# Reading mutations in a nanobody against an ArnR1-like protein

The target is an ArnR1-like winged helix-turn-helix domain-containing protein from Sulfolobaceae.

Target sequence: MSKNLYPIHYLEVLKEIEKGEKSFTELREITKLDRNKLWRALTRLQLDGLIQKAGEGRNEKYRITEKGREYLKQLKELVMA

Starting nanobody (numbered sequentially, like the target): QVQLQESGGGLVQAGGSLRLSCAASGSSFSINAAGWYRQAPGKEREFVAAIQNKEPGQYADSVKGRFTISRDNAKNTVYLQMNSLKPEDTAVYYCAVILGGSSGKLYWGQGTQVTVSS

Every structure and outcome here is a computational prediction, not an assay result.

## I51L, N53Q, G101W and S102Y

In the binder's CDR2, Ile51 grazes target Thr43, and in CDR3, Ser102 rests on target Glu56. Binder Asn53 and Gly101 have no steady partner. Is this variant worth synthesizing for tighter binding?

Result: No, it is predicted to bind worse than the starting design, which remains the reference. No reliable pose emerges, so contacts cannot explain the loss.

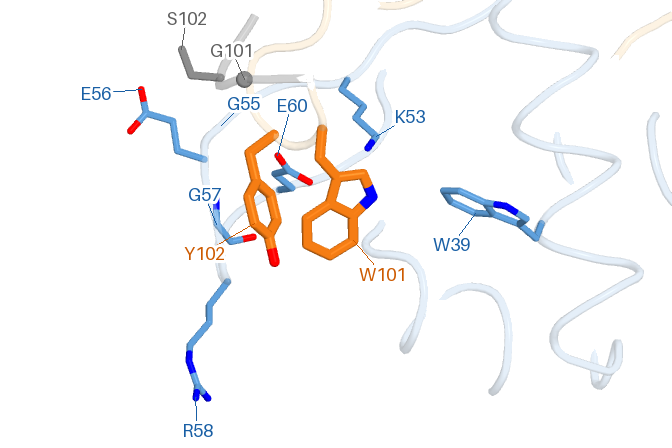
S102Y and G101W overlaid on the reference pose near target Gly55 and Glu56, with old side chains gray, new ones orange and target residues blue. These views use one predicted model apiece and draw its polar contacts as dashes; a bond that most other predictions lack is treated as absent in the text.

## G35R, I51P, E55L and S102N

Binder Gly35 in CDR1 brushes target Leu47, and Glu55 in CDR2 lies against target Asn36. Binder Ile51 and Ser102 sit as before. Which way does predicted binding move?

Result: Downward, with no dependable pose. Arginine may crowd the space glycine leaves, or proline may distort the strand, but neither is tested alone.

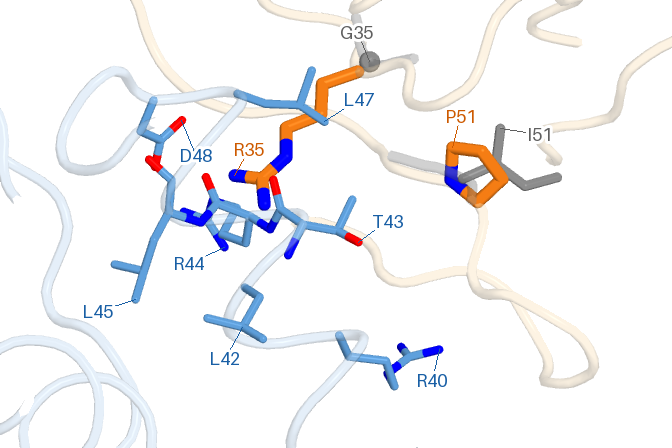
G35R and I51P overlaid on the reference pose near target Thr43 and Leu47.

## S103I

Binder Ser103 in CDR3 only skims target Lys53. Is binding predicted to drop with isoleucine here?

Result: No, it is predicted to rise sharply, and this becomes the reference. Ile103 packs on target Gln52, while binder Ser102 and Gly104 form backbone hydrogen bonds with target Gly55 and Lys53. Binder Leu106 reaches target Leu47, though Pro56 loses its hydrogen bond to target Arg40. Isoleucine favors an extended backbone, which probably helps CDR3 pair with the target's strand.

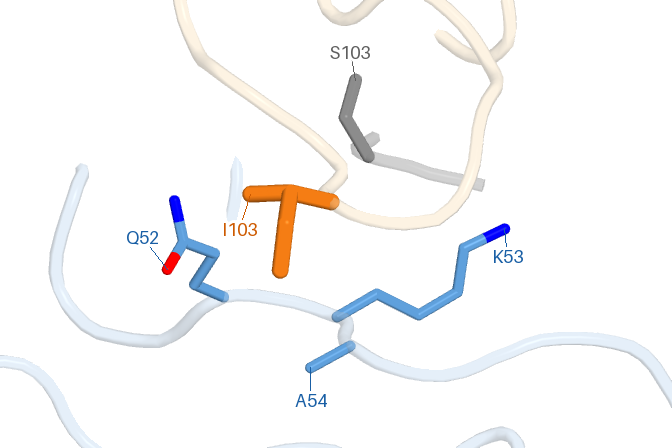
S103I beside target Gln52, Lys53 and Ala54.

## I51W, Q52L, G101A and S102L

Binder Gln52 in CDR2 packs on target Trp39 and Thr43, hydrogen bonding to the latter, which Ile51 also grazes. Binder Gly101 and Ser102 lie by target Gly55 and Glu56. Are these mutations harmful or helpful?

Result: Very harmful in the prediction, which finds no convincing pose. Leucine cannot make glutamine's side-chain hydrogen bond, but any of these changes could be responsible.

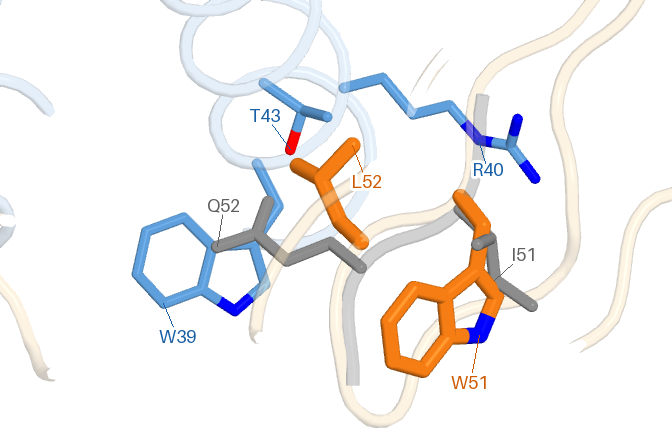
Q52L and I51W overlaid on the reference pose near target Trp39 and Thr43.

## G35V, P56Y, G57E and Q58R

Binder Gly35 borders target Leu47. In CDR2, Pro56 and Gly57 brush target Arg40, while Gln58 packs on it and hydrogen bonds to its backbone and to target Tyr10. How does this variant compare with the reference?

Result: It is predicted to bind far worse, and its placement is uncertain. Added bulk, or a positive charge facing target Arg40, could be the cause.

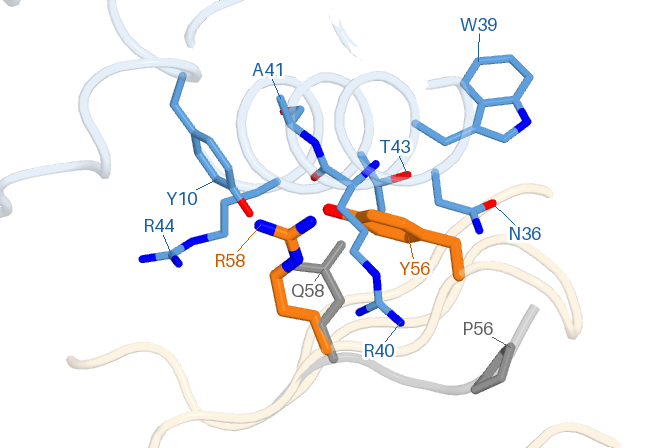
Q58R and P56Y overlaid on the reference pose near target Tyr10 and Arg40.

## A34G, G57T, Q58D and G104S

Binder Ala34 in CDR1 grazes target Leu47, Gly57 and Gln58 face target Arg40, and Gly104 pairs with the backbone of target Lys53. Would this one be worth making?

Result: Yes, likely; predicted binding improves, making it the reference. Ser104 keeps the pairing and adds hydrogen bonds to target Gln52 and Lys53. Thr57's backbone bonds to target Arg40. Asp58 gives up glutamine's hydrogen bonds but still packs on that arginine, whose charge plausibly suits it. The credit belongs to the set.

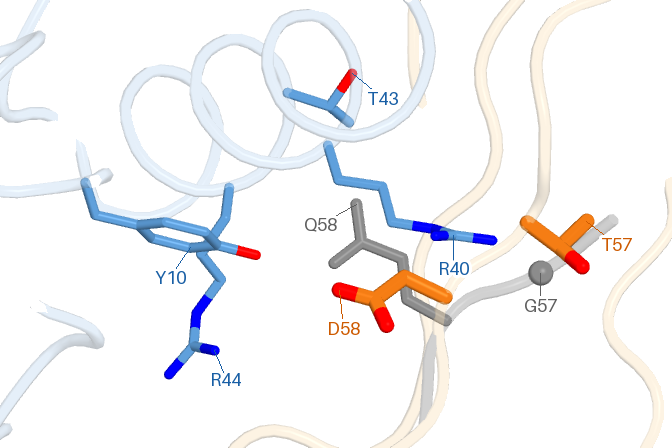
Q58D and G57T beside target Tyr10, Arg40 and Arg44.

## A50K and G101S

Binder Ala50 in CDR2 sits lightly against target Thr43 and Leu47, and Gly101 skims target Gly55. In which direction does modelled binding go?

Result: Steeply downward, without a trustworthy pose. A long, charged lysine may fit poorly beside that leucine, although G101S could also contribute.

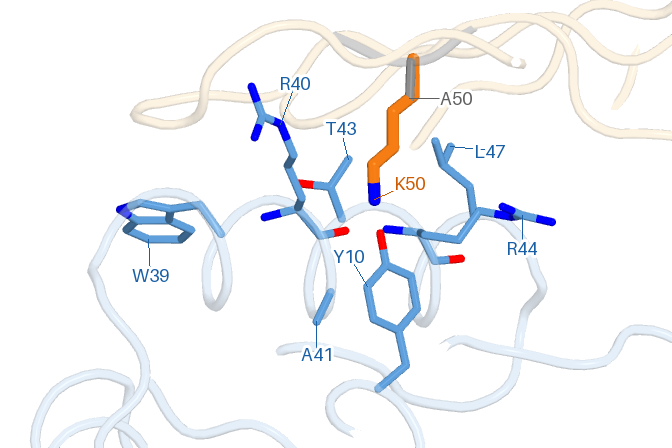
A50K overlaid on the reference pose near target Thr43 and Leu47.

## Q52Y and I98L

Binder Gln52 contacts target Trp39 and Thr43, while Ile98 in CDR3 packs on target Gln46 and Leu47. Should we expect binding to drop?

Result: Yes, a large drop is predicted, and the pose shifts. Tyr52 now lies on target Arg40, Thr43 and Arg44, and Leu98 also reaches Thr43. Binder Asp58 gains salt bridges to both arginines, but CDR2 loses packing on target Asn36 and Trp39. The ring may be pushing the loop out of place.

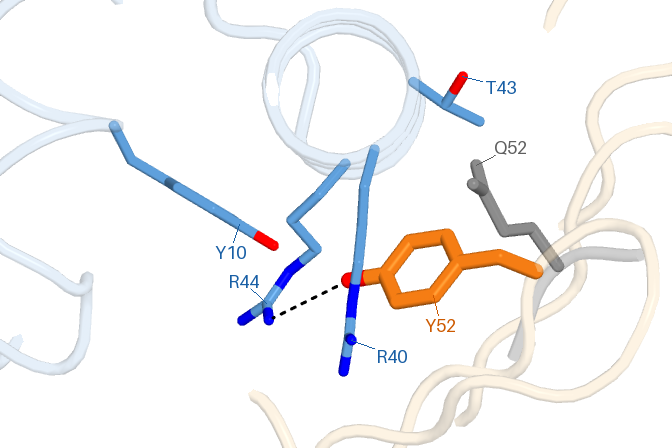
Q52Y near target Arg40, Thr43 and Arg44, with the old binder laid onto the new pose.

## N32D and E55G

Binder Asn32 in CDR1 grazes target Lys53. Binder Glu55 now forms a salt bridge with target Arg35 and packs on target Trp39. Does this pair harm or help the complex?

Result: It is predicted to help, and becomes the reference. Asp32 forms a salt bridge with target Lys53. Gly55 gives up glutamate's bridge, but binder Lys54 settles on target Trp39 and pairs with target Glu60, perhaps because glycine frees the loop. The gain comes despite binder Gln52 and Thr57 losing their hydrogen bonds.

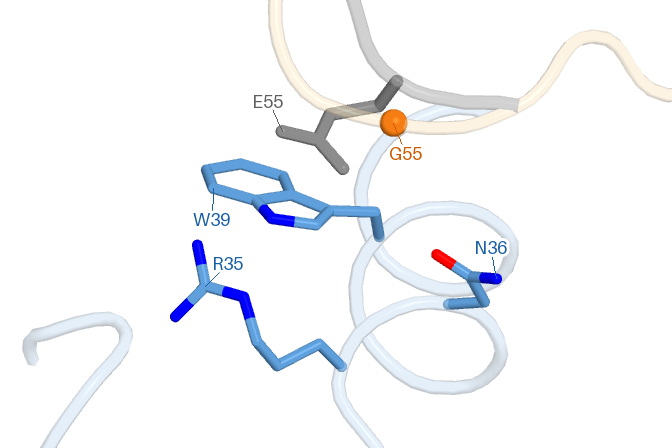
E55G beside target Arg35, Asn36 and Trp39.

## S102K

Binder Ser102 shares a backbone hydrogen bond with target Gly55. How does lysine measure up against the reference?

Result: Predicted binding is comparable, so the reference stays. Lys102 keeps the bond and rests on target Glu56 without a salt bridge. The backbone seems to matter more here than the side chain.

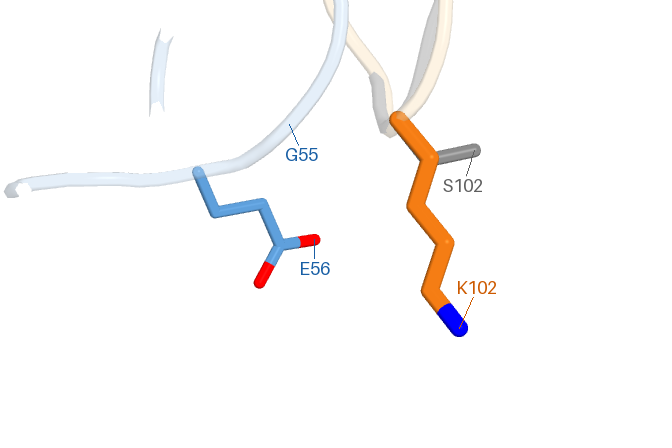
S102K beside target Gly55 and Glu56.

## G35N and Q52E

Binder Gly35 lies just off target Leu47, and Gln52 packs on target Thr43. Is this a candidate for synthesis?

Result: No, it is expected to bind far worse, and no clear pose forms. Each variant that enlarges Gly35 has lost its pose, suggesting little room there, though other mutations always accompany the change.

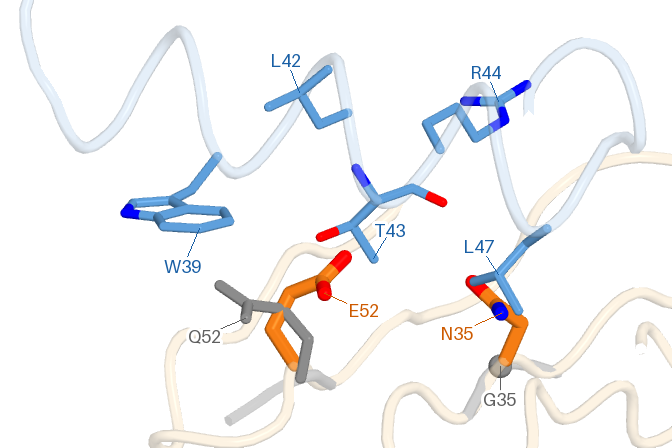
Q52E and G35N overlaid on the reference pose near target Thr43 and Leu47.

## G34Y and L106V

Binder Gly34 brushes target Leu47, and Leu106 in CDR3 packs against it. Where does predicted binding head?

Result: Nowhere; it stays about flat, and neither mutation is kept. Val106 preserves the hydrophobic contact. Tyr34 still hardly meets the leucine, so its ring probably points elsewhere.

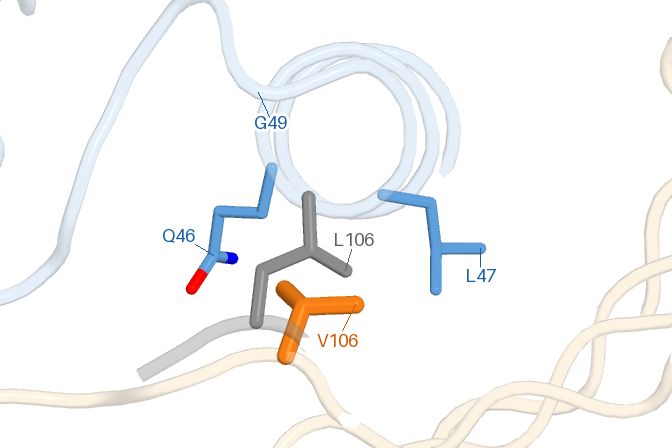
L106V beside target Gln46, Leu47 and Gly49.

## A33V, Q52P, S102K and K105L

Binder Ala33 in CDR1 skims target Thr43 and Leu47, and Gln52 rests on that threonine. Binder Ser102 pairs with target Gly55, while Lys105 has no steady partner. Is a drop predicted?

Result: No, predicted binding rises, and this becomes the reference. Val33 packs on target Leu47, Pro52 stays on target Thr43, Lys102 keeps its backbone bond, and Leu105 grazes target Gln52. Since S102K alone is neutral, the gain likely involves the others, perhaps through better hydrophobic packing or a stiffer CDR2.

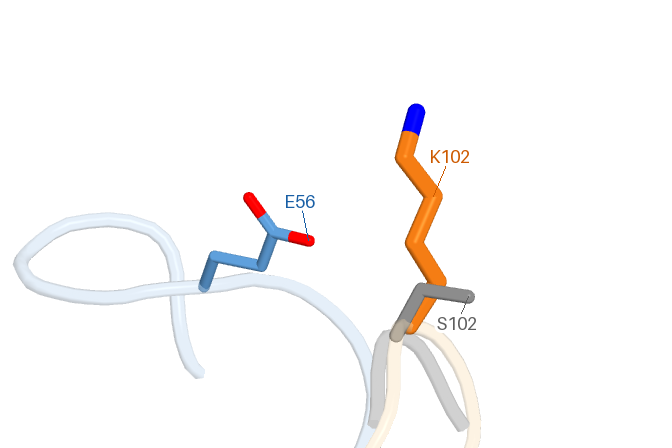
S102K beside target Glu56.

## K54Q and T57D

Binder Lys54 lies on target Trp39 and forms a salt bridge with target Glu60, while Thr57 brushes target Arg40. Are these changes harmful or helpful?

Result: Neither; they are predicted to be roughly neutral and are not kept. Gln54 still packs on the tryptophan, and Asp57 remains peripheral. The lost salt bridge appears dispensable in this combination.

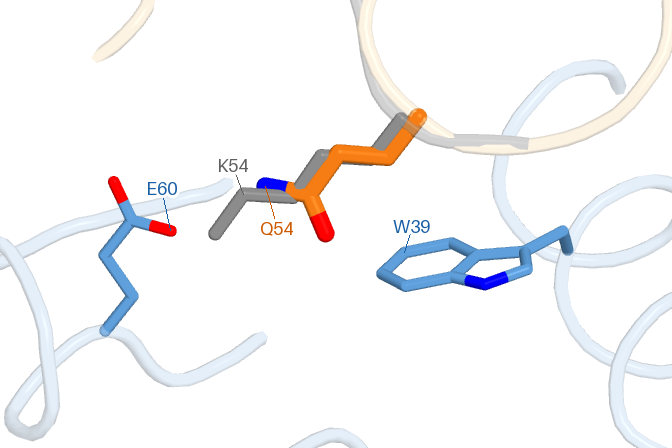
K54Q beside target Trp39 and Glu60.

## G55M and I103Y

Binder Gly55 grazes target Trp39, and Ile103 packs on target Gln52. How does the variant fare against the reference?

Result: It is predicted to bind worse. Met55 takes up target Trp39 as binder Lys54 loses both its partners, and Tyr103 lies on target Ala54 and Arg63 instead of Gln52. The new contacts seem poor replacements for the old.

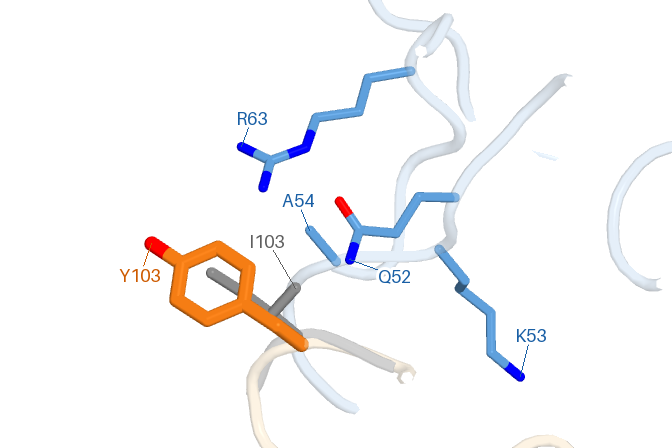
I103Y beside target Gln52, Ala54 and Arg63.

## K54R, G55D, P56L and I103R

Binder Lys54 and Gly55 sit at target Trp39, Pro56 on target Asn36 and Arg40, and Ile103 on target Gln52. Does this variant merit synthesis?

Result: No, it is expected to bind worse. Leu56 adds contact with target Trp39, but Arg54 lacks the bridge to target Glu60 and Asp55 finds no partner. Arg103 trades packing for a place near target Arg63, where like charges probably repel.

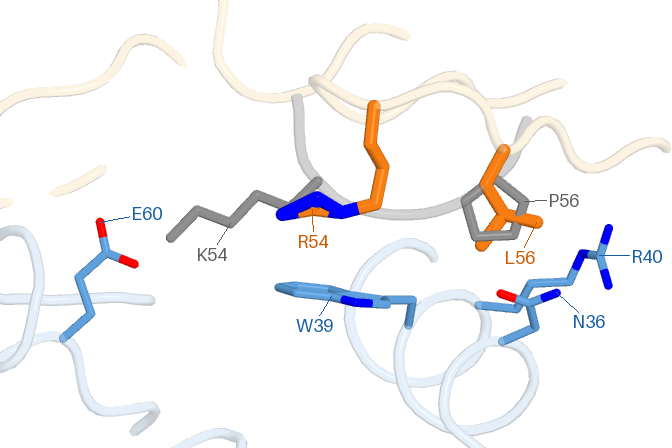
P56L and K54R beside target Asn36, Trp39, Arg40 and Glu60.

## G35D, P52F, G55A and S104T

Binder Gly35 and Gly55 skim target Leu47 and Trp39, respectively. Binder Pro52 packs on target Thr43, and Ser104 hydrogen bonds to target Gln52 and Lys53. Which way does computed binding shift?

Result: Far downward, with no settled pose. Every mutation enlarges a small residue, so crowding is plausible, though its site is unknown.

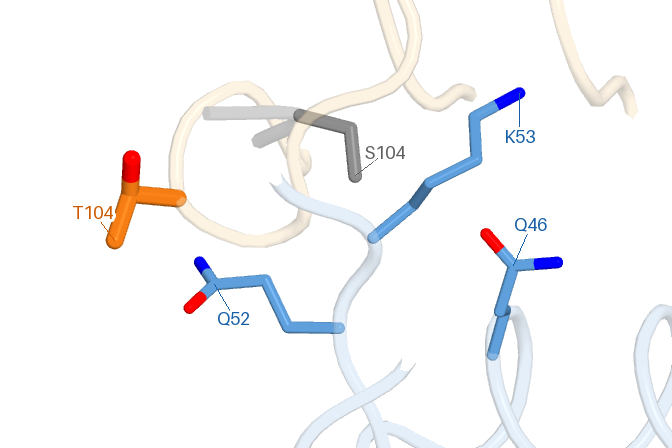
S104T overlaid on the reference pose near target Gln52 and Lys53.

## G55T, D58G, A96S and I103L

Binder Asp58 now forms a salt bridge with target Arg40, and Ala96 in CDR3 grazes target Leu47. Binder Gly55 and Ile103 still face target Trp39 and Gln52. Is binding predicted to fall?

Result: Yes, heavily, and the pose becomes unreliable. Removing the aspartate's charge and the isoleucine's strand-favoring shape may both contribute.

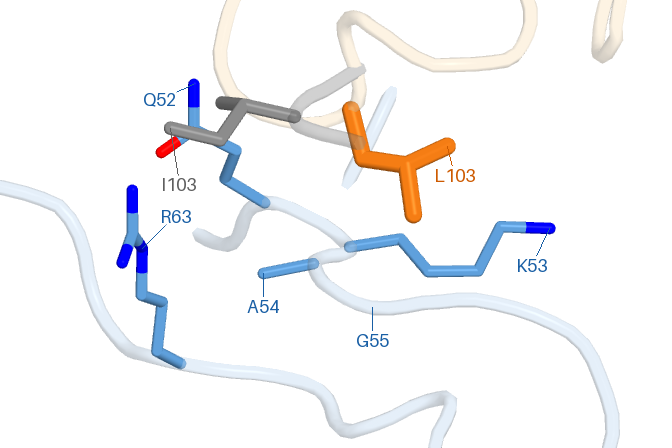
I103L overlaid on the reference pose near target Gln52 and Ala54.

## D32S, K54I, S104A and L106K

Binder Asp32 and Ser104 hold target Lys53, Lys54 meets target Trp39 and Glu60, and Leu106 packs on target Leu47. Do these mutations harm or help?

Result: They are predicted to do great harm. The binder moves, placing Ile54 on target Lys67, Glu70 and Tyr71, and Lys106 on target Leu78. Losing salt bridges and hydrophobic packing together probably undoes the original fit.

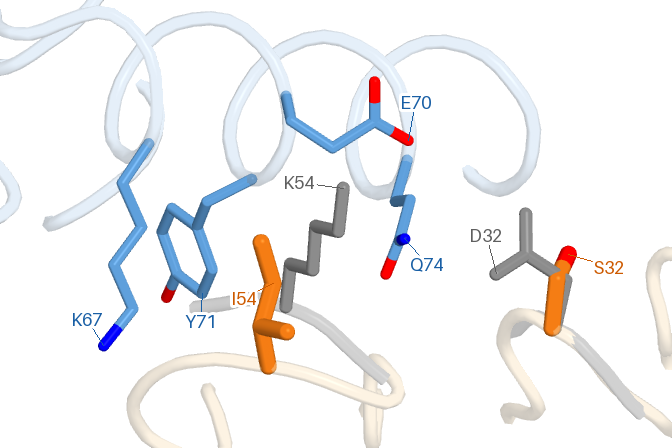
K54I and D32S near target Lys67, Glu70, Tyr71 and Gln74, with the old binder laid onto the new pose.

## The final design

The best design carries S103I; A34G, G57T, Q58D and G104S; N32D and E55G; and A33V, Q52P, S102K and K105L. It is predicted to bind far better than the start, with a confidently modelled interface.

Final sequence: QVQLQESGGGLVQAGGSLRLSCAASGSSFSIDVGGWYRQAPGKEREFVAAIPNKGPTDYADSVKGRFTISRDNAKNTVYLQMNSLKPEDTAVYYCAVILGGKISLLYWGQGTQVTVSS

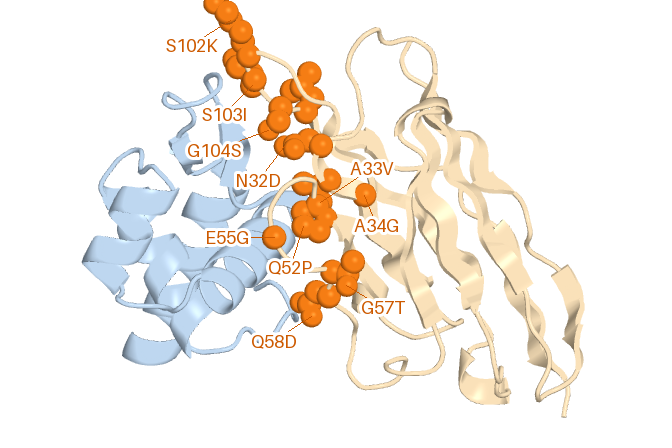
The final complex, with the target pale blue, the binder pale orange and side chains that differ from the start as orange spheres.

## What this target wants

The predictions favor a CDR3 that pairs with the backbone of target Lys53 and Gly55. Binder Ile103 is the only mutation shown to improve predicted binding alone, with a small, polar Ser104 beside it and either serine or lysine at 102.

Target Leu47 suits a hydrophobic surround of binder Val33, Ile98, Leu106 and framework Tyr37, which also hydrogen bonds to target Asp48. Binder Asp32 and Asp58 complement target Lys53 and Arg40. In CDR2, the predictions favor compact prolines at 52 and 56, glycine at 55, and lysine or glutamine at 54 against target Trp39.

They argue against enlarging binder Gly35, placing aromatic rings at 52, or putting arginine at 58 or 103 near the target's own arginines. These warnings come from combined mutations, so each is an inference.